An isoleucine set between two acidic residues in a loop is the most distinctive feature of this site on the BppU N-terminal domain-containing protein from an Acidobacteriota bacterium. The binder is an antibody Fv. All structures, and every gain, loss or preservation of binding, are computed rather than measured.

Target: MPAGIYNFTCDQGATFERVIEITNYDDSIVDLSGKTGRMQVRKDIESASALIELTTENNRMTFDSNAGSITLLISAADTAALQFSGIYDLEVVSSDGTVDRVLQGIFDLDENVTT

Starting design: VH: QVQLVQSGAEVKKPGASVKVSCKASGYTFTDYDTSWVRQAPGQGLEWMGVIDYNGYPEYAQKLQGRVTMTTDTSTSTAYMELRSLRSDDTAVYYCARNYLYIIDVWGQGTTVTVSS VL: DIQMTQSPSSLSASVGDRVTITCRASEDIDKYLSWYQQKPGKAPKLLIYAARFLRTGVPSRFSGSGSGTDFTLTISSLQPEDFATYYCQQSYNLYTFGQGTKLEIK

Modelled complex:
């Protein structure tokens, strides 16, 4: 199935925190138990490296397996260092290596934040 | 380098089927989707369908029932089969790589001519 | 299906001109719009994706803008190699191309 489309707006220099509830096509809660996640934001689809990566291993992504939710977190220091908007996808990886792309969209950096 | 190489030109009679292949190289085939787009002579681009990285296809409504899209991940090859050909199916058929929802790299095209 | 309507269908312009091509969607497509350039006998090339993001290697004289239903492609100073047909394409719900805009040298 195609990933869900969702756009994020990130205020440069502010903490970015978003809670995303993921459901199966039949609206049942997605089982995140024992799975890992990876979200990459890229300025260009051909870029070798991401502008930022959020993973369950780098404290930028946390699964709540009971709620079927994913929390995304980028520190204020890290959002201050971002220079570009980009496109992203979010993948959930099962222990057997199966990859499910659950979200995709635009990661829009608001550079006009002045506080 | 990212490349999509398509099978050669085909001449078919009305009522026949055609199957066009699209071999990918220079990228991890299973990380991307593949779209098929056609262009009749002197006309614009018409999207035909997409097959996702898991092998699940979605077809343009106009072609539902006449088209089948498949992949062979062991050879990094996508296929598009169009059945019950008509003269207005004469076109150049392109495969193209989708990064997410963005069609970014195109094959060279395959000319299919349907004539009685 | 989401319909995409381009304006104009064709235009003539001189090298150095500023050219604007518009694309209108039949319903709100957010920013999920791409622009392609196609020269005769060639496959299309991606110019712009997500309404405003310039593909690597595309000259900076190309730019895109818009959201919702109304989008524009602008060429700030037309060059000889820019004479081609231009297509918009939505990717909000499946994929639909506009009918194309043929840009000819005056």
């Amino acid at each position: 199935m195609p990933a869900g489309i969702y756009n994020f707006t990130c205020d440069q220099g502010a903490t970015f925190e978003r809670v995303i509830e993921i459901t199966n096509y039949d609206d049942s809660i997605v089982d995140l138990s024992g799975k890992t996640g990876r979200m990459q934001v890229r300025k260009d689809i051909e870029s070798a490296s991401a502008l930022i990566e959020l993973t369950t291993e780098n404290n930028r992504m946390t699964f709540d397996s009971n709620a079927g939710s994913i929390t995304l977190l980028i520190s204020a220091a890290d959002t201050a260092a971002l220079q570009f908007s980009g496109i992203y996808d979010l993948e959930v990886v099962s222990s057997d290596g199966t990859v499910d792309r659950v979200l995709q969209g635009i990661f829009d950096l608001d550079e006009n934040v002045t506080t | 380098q990212v490349q999509l190489v398509q099978s050669g030109a085909e001449v078919k009679k009305p009522g026949a089927s055609v199957k066009v292949s699209c071999k990918a190289s220079g990228y991890t085939f299973t990380d991307y989707d593949t779209s098929w787009v056609r262009q009749a002579p002197g006309q614009g681009l018409e999207w035909m369908g997409v097959i996702d990285y898991n092998g699940y296809p979605e077809y343009a409504q106009k072609l539902q029932g006449r088209v089948t899209m498949t992949t062979d991940t062991s050879t990094s090859t996508a296929y598009m089969e169009l059945r019950s050909l008509r003269s207005d199916d004469t076109a150049v058929y392109y495969c193209a790589r989708n990064y997410l929802y963005i069609i970014d790299v195109w094959g060279q095209g395959t000319t299919v001519t349907v004539s009685s | 299906d989401i319909q995409m309507t381009q304006s104009p269908s064709s235009l003539s312009a001189s090298v150095g001109d500023r050219v604007t091509i518009t694309c209108r969607a039949s319903e709100d497509i957010d920013k999920y719009l791409s622009w392609y350039q196609q020269k005769p006998g060639k496959a299309p090339k991606l110019l712009i994706y997500a309404a405003r993001f310039l593909r690597t290697g595309v000259p900076s004289r190309f730019s895109g803008s818009g959201s919702g239903t109304d989008f524009t492609l602008t060429i700030s100073s037309l060059q000889p190699e820019d004479f081609a047909t231009y297509y918009c394409q939505q990717s909000y719900n499946l994929y639909t191309f506009g009918q194309g805009t043929k840009l000819e040298i005056k």

H: and L: mark the binder's heavy and light chains, and target residues carry no prefix. Numbering is sequential along each chain.

In the starting model, CDR-H3 lies across Ile45, Ile87 and Gln104, while CDR-H2 meets Arg101 and the target's N terminus. The light chain reaches Asn7, Ile106, Asp108 and the loop from Lys43 to Glu46. Each trial is compared with the working design, the best so far.

## Trial 1

With H:D33G, H:I102V and L:F53L, predicted affinity decreases. In the starting design, H:Ile102 rests against Ile45 and Ile87, L:Phe53 covers Ser85 and Gly86, and H:Asp33 has no stable partner. Smaller side chains may loosen this packing, but the variant has no reliable model to confirm it.

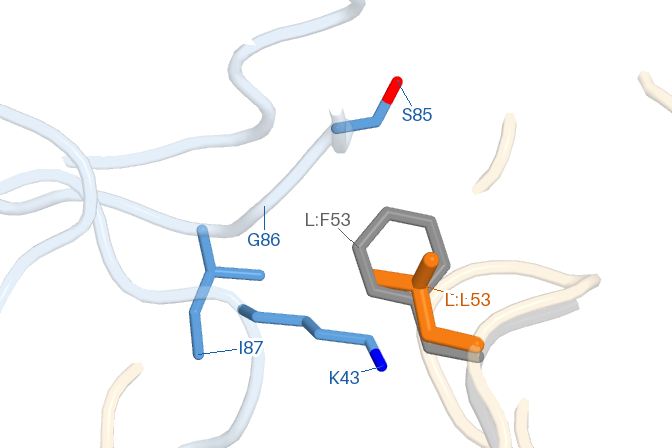
L:F53L near Ser85 and Gly86, with the old side chain gray, the new one orange and target residues blue. Throughout, dashed lines are the polar contacts of just the one model drawn; some don't hold up in repeat predictions, and the text doesn't count them.

## Trial 2

The combination of H:D33G, L:D30A and L:R52K is predicted to weaken binding. Alanine cannot reproduce the hydrogen bond from L:Asp30 to Asn7, and lysine may alter the salt bridge from L:Arg52 to Asp108. The variant's placement is uncertain, so the cause stays open.

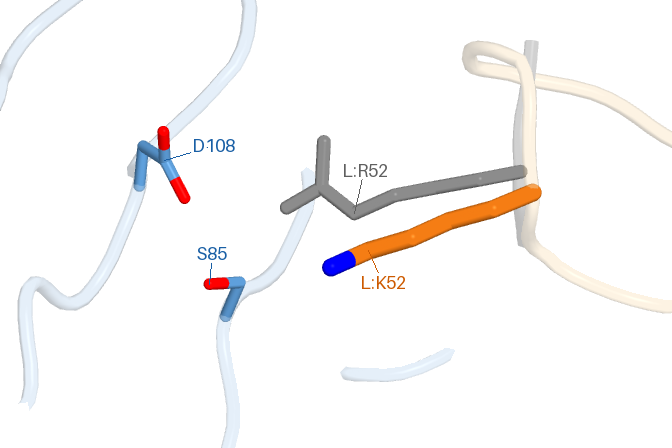
L:R52K beside Ser85 and Asp108.

## Trial 3

A variant carrying H:N98Q and L:F53M is predicted to bind much more tightly and becomes the working design. Neither H:Asn98 nor H:Gln98 contacts the target steadily, and L:Met53 trades the ring's packing on Ser85 and Gly86 for a glancing approach to Lys43 and Asp44. These local contacts do not explain the gain.

Elsewhere, H:Tyr53 gains a hydrogen bond to Glu91, H:Asn54 gains one to the Val99 backbone, and H:Glu58 meets Pro2, while CDR-H1 and CDR-L1 lose some contacts. The Fv may settle differently on the site.

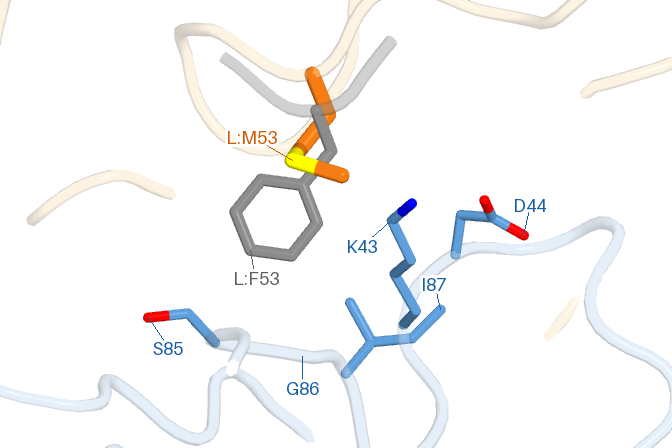
L:F53M among Lys43, Asp44, Ser85 and Gly86.

## Trial 4

H:Y101F, L:D30E and L:R55K together increase predicted affinity and are carried forward. H:Phe101 keeps the tyrosine's packing and backbone hydrogen bond to Gln104 and adds Ile87, suggesting that this largely nonpolar patch needs no hydroxyl. L:Glu30 lies against Asn7 where aspartate forms a hydrogen bond, and L:Lys55 exchanges a Glu46 salt bridge for contact with Ile45. No single substitution can be credited.

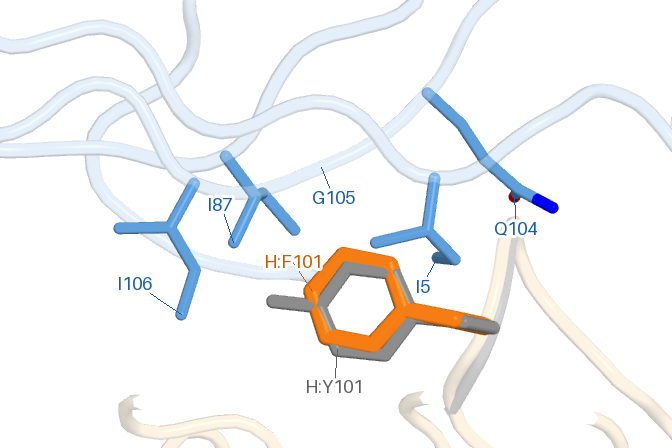
H:Y101F surrounded by Ile5, Ile87, Gln104 and Gly105.

## Trial 5

Predicted affinity decreases sharply with H:V50A, H:L100F and L:T56Y. H:Phe100 reaches Gln104 but gives up the leucine's contacts with Ile87 and Tyr88, perhaps because a rigid ring fits less closely. L:Tyr56 loses the threonine's hydrogen bond to Glu46, and H:Ala50 loses a marginal contact with Pro2.

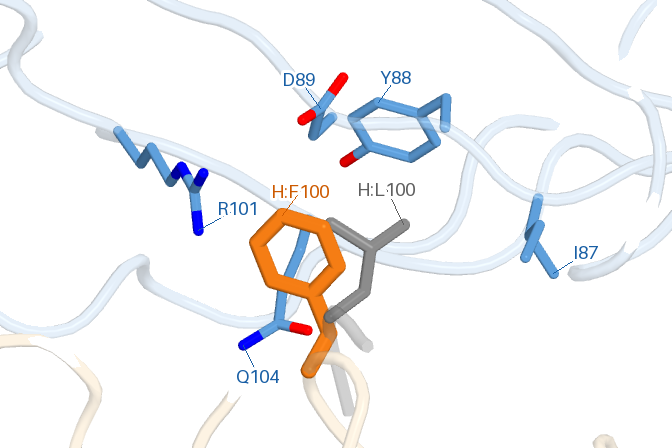
H:L100F near Ile87, Tyr88, Asp89 and Arg101.

## Trial 6

Introducing H:Y53W, L:E30H and L:Y32V gives a design that is inferior by the score. L:Tyr32 covers Ile5, Gly105 and Ile106 and hydrogen-bonds to Asn7 and the Ile106 backbone; valine seems too short and only grazes this surface. H:Trp53 stays against Arg101 but loses the tyrosine's bond to its backbone. L:His30 preserves contact with Asn7.

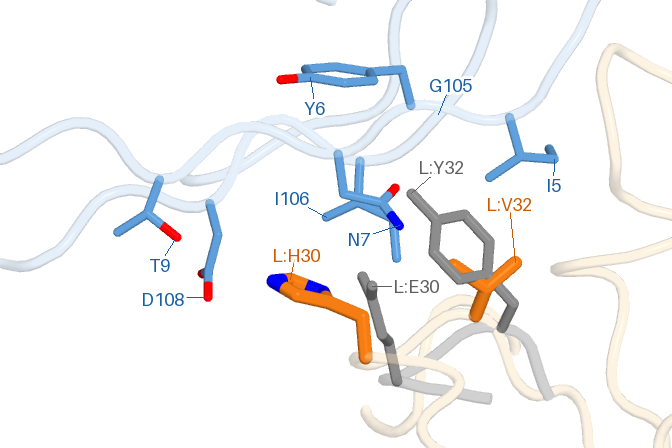
L:Y32V and L:E30H facing Ile5, Asn7 and Ile106.

## Trial 7

The pair H:Y56F and H:I102L is predicted to weaken binding. Local partners are unchanged: H:Phe56 still skims Met1, and H:Leu102 still meets Ile45 and Ile87. Farther away, the H:Asp33 salt bridge to Arg101 and the H:Asn54 bond to Val99 disappear. Leucine's different branching might shift the heavy chain, though the contacts do not establish this.

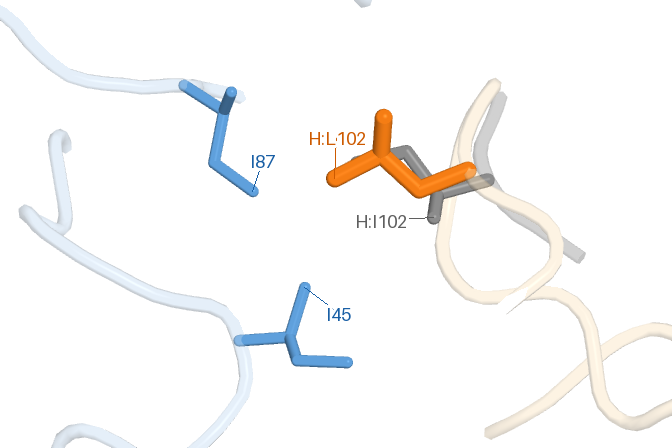
H:I102L beside Ile45 and Ile87.

## Trial 8

H:Y53R, with the reversions L:E30D and L:K55R, leaves predicted affinity about the same, so the working design stands. H:Arg53 pairs with Glu91 but loses the bond to the Arg101 backbone and sits near that residue's positive charge. L:Arg55 restores the Glu46 salt bridge, while L:Asp30 approaches the like-charged Asp108. Attraction and repulsion plausibly cancel.

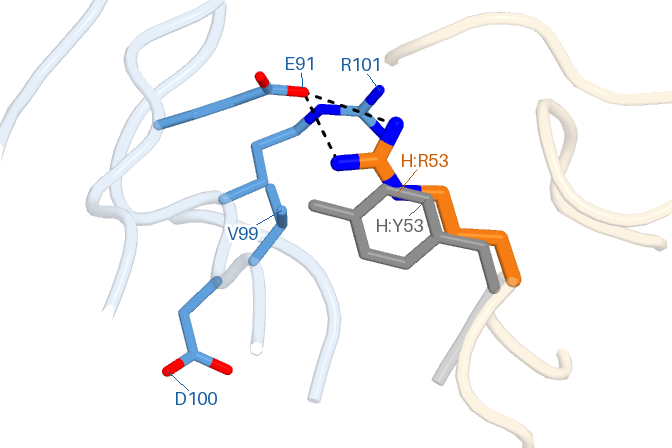
H:Y53R near Glu91 and Arg101.

## Trial 9

With H:Y53R, H:F101I and L:Y32A, the Fv is predicted to bind far more weakly. H:Arg53 again lies near both Glu91 and Arg101. H:Ile101 retains the backbone bond to Gln104 but exchanges Ile87 for Ile106, and L:Ala32 loses the tyrosine's hydrogen bonds and most of its packing. Since H:Y53R also occurs in a neutral variant, the other two substitutions are likelier causes.

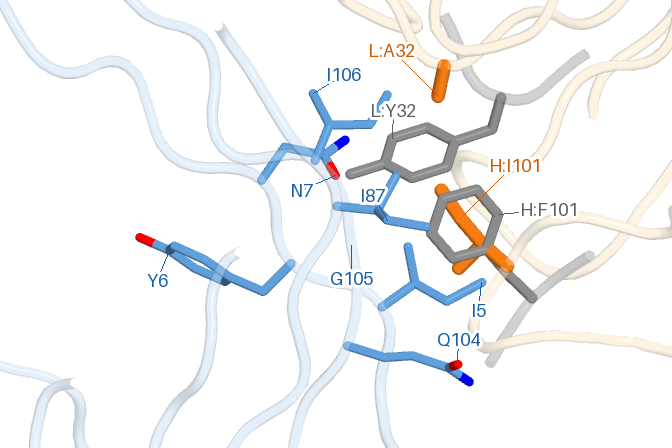
H:F101I and L:Y32A opposite Ile5, Ile87, Gln104 and Ile106.

## Trial 10

The set H:D33G, H:L100W and L:S91L is far inferior by the score, and its complex cannot be modelled with confidence. Glycine removes the charge that pairs with Arg101. Tryptophan may crowd the leucine's place by Ile87 and Asp89, and L:Leu91 adds bulk where serine just reaches Ile5. Every variant containing H:D33G scores worse, although it is never tested alone.

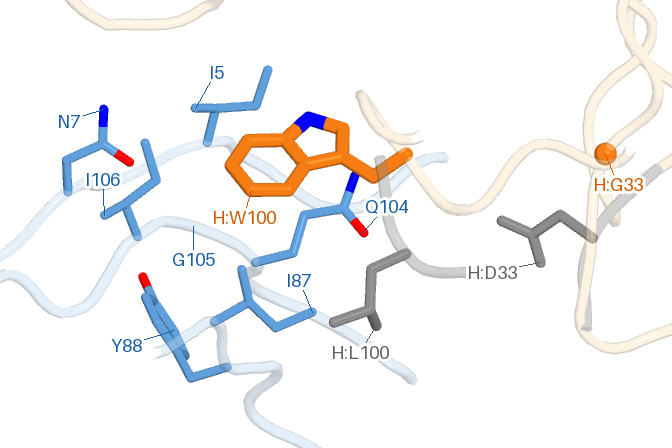
H:L100W and H:D33G, shown with Ile87, Tyr88 and Gln104.

## Trial 11

Combining H:Y53L, H:F101Y and L:Y49F is predicted to weaken binding greatly. In the working design, H:Tyr53 and the framework residue L:Tyr49 hydrogen-bond to the backbones of Arg101 and Ile45, respectively. Neither replacement side chain can do so, while H:Tyr101 returns a hydroxyl to the patch by Ile87. Without a dependable structure, these remain possible explanations.

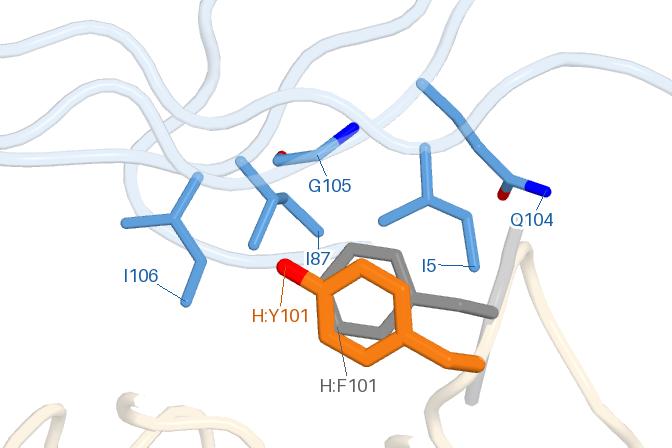
H:F101Y near Ile5, Ile87 and Gln104.

## Trial 12

After L:Y32R, L:S91G and L:Y95M, predicted affinity decreases steeply and no trustworthy binding arrangement emerges. Arginine would bring a charge to the nonpolar Ile5 and Ile106 surface that L:Tyr32 covers. L:Ser91 and L:Tyr95 only brush Ile5 and Gln104, so their replacement may act through the shape of CDR-L3.

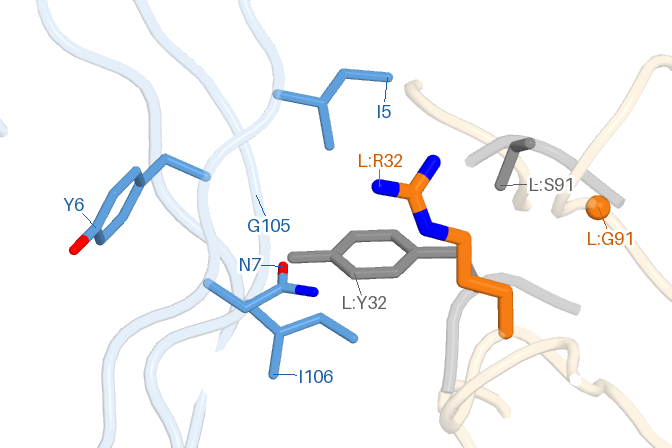
L:Y32R and L:S91G beside Ile5, Asn7 and Ile106.

## Trial 13

The variant with H:Y56R, L:Y92F and L:Y95L is predicted to bind about as tightly as the working design and is not retained. H:Arg56 replaces a faint Met1 contact with a salt bridge to Asp100, and L:Phe92 keeps the tyrosine's packing on Ile5. L:Leu95 no longer reaches Gln104, and H:Ile102 loses Ile87, which may offset the new charge pair.

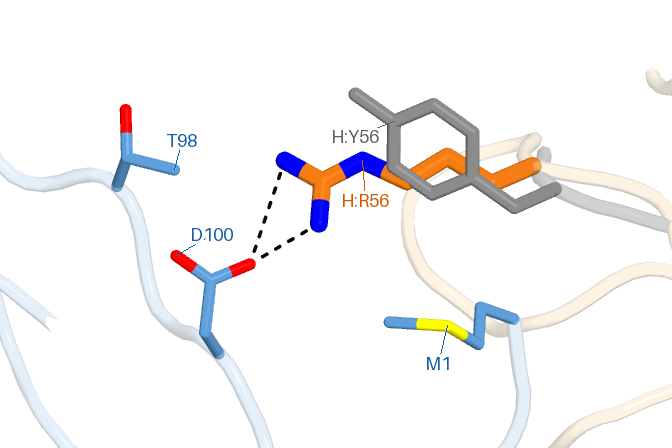
H:Y56R near Met1 and Asp100.

## Trial 14

H:D52H, L:E30Y and L:Y32M are jointly predicted to strengthen binding and enter the working design. H:His52 settles against Pro2, which aspartate scarcely reaches. L:Tyr30 keeps the Asn7 contact, adds Ile106 and hydrogen-bonds to Asp108, replacing a negative charge near that acid. L:Met32 gives up the tyrosine's hydrogen bonds but, unlike valine or alanine, still covers Ile5 and Ile106.

Nonpolar reach may therefore matter more than hydrogen bonding at L:32, at least alongside L:Tyr30. The gain comes despite losing the H:Asp33 salt bridge and the H:Asn54 bond, so neither appears essential.

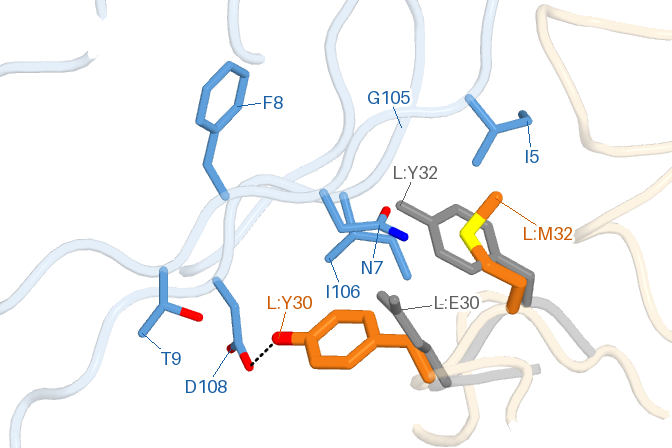
L:Y32M and L:E30Y facing Ile5, Asn7, Ile106 and Asp108.

## Trial 15

With H:D31E, L:K31Y and L:Y92F, the design is predicted to bind more weakly. L:Tyr31 forfeits the lysine's salt bridge to Asp108 with little packing in return, a plausible cause. L:Phe92 also loosens contact with Ile5, while H:Glu31 remains as marginal to Arg101 as the aspartate.

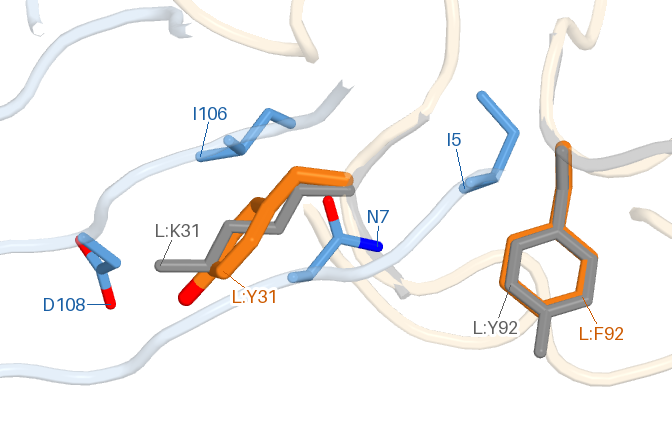
L:Y92F and L:K31Y near Ile5, Ile106 and Asp108.

## Trial 16

The substitutions H:Y99E, H:D104E and L:Y30L decrease predicted affinity. H:Glu99 gains a salt bridge to Arg42 but loses the ring's contact with Ile87, and H:Glu104 stays against Ile45. L:Leu30 loses Ile106 and the Asp108 hydrogen bond and hardly reaches Asn7. The new charge pair apparently cannot repay the lost aromatic contacts.

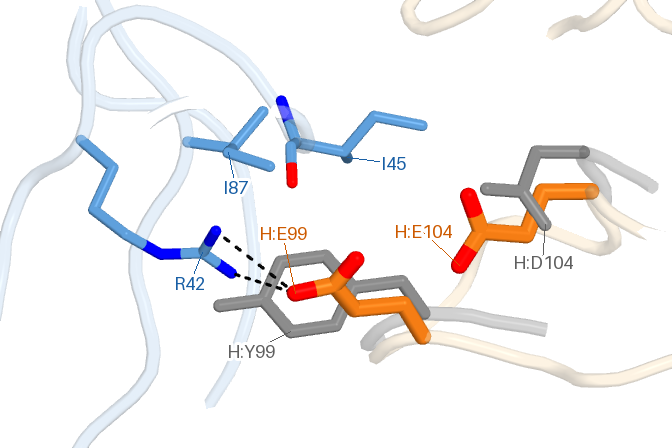
H:Y99E and H:D104E beside Arg42, Ile45 and Ile87.

## The resulting design

The best design comes from trial 14 and is predicted to bind much more tightly than the start, with a confidently modelled interface. It carries H:D52H, H:N98Q, H:Y101F, L:D30Y, L:Y32M, L:F53M and L:R55K.

Final design: VH: QVQLVQSGAEVKKPGASVKVSCKASGYTFTDYDTSWVRQAPGQGLEWMGVIHYNGYPEYAQKLQGRVTMTTDTSTSTAYMELRSLRSDDTAVYYCARQYLFIIDVWGQGTTVTVSS VL: DIQMTQSPSSLSASVGDRVTITCRASEDIYKMLSWYQQKPGKAPKLLIYAARMLKTGVPSRFSGSGSGTDFTLTISSLQPEDFATYYCQQSYNLYTFGQGTKLEIK

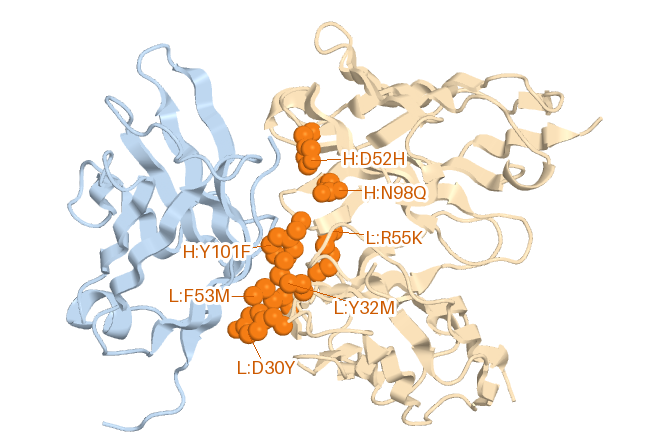
The final complex, with the target pale blue, the binder pale orange and side chains that differ from the start as orange spheres.

## What the target favors

The predictions favor a nonpolar CDR-H3 center: H:Tyr99 and H:Ile102 over Ile45 and Ile87, H:Leu100 by Asp89 and Arg101, and H:Phe101 between Ile87 and Ile106. Beside it, they favor a long, uncharged side chain at L:32 to cover Ile5 and Ile106. Polar anchors surround this center, with H:Tyr53 and L:Tyr49 bonding to the target backbone, L:Tyr30, L:Lys31 and L:Arg52 engaging Asp108, and L:Lys55 and L:Thr56 engaging Glu46. H:Gln98 and L:Met53 are favored as a pair, for unclear reasons.

Because substitutions are tested in groups, individual preferences remain inferences. The predictions disfavor glycine at H:33, aromatic bulk at H:100, small or charged residues at L:32, and removal of the anchoring hydroxyls. New peripheral salt bridges bring no predicted gain when they cost packing or place like charges together.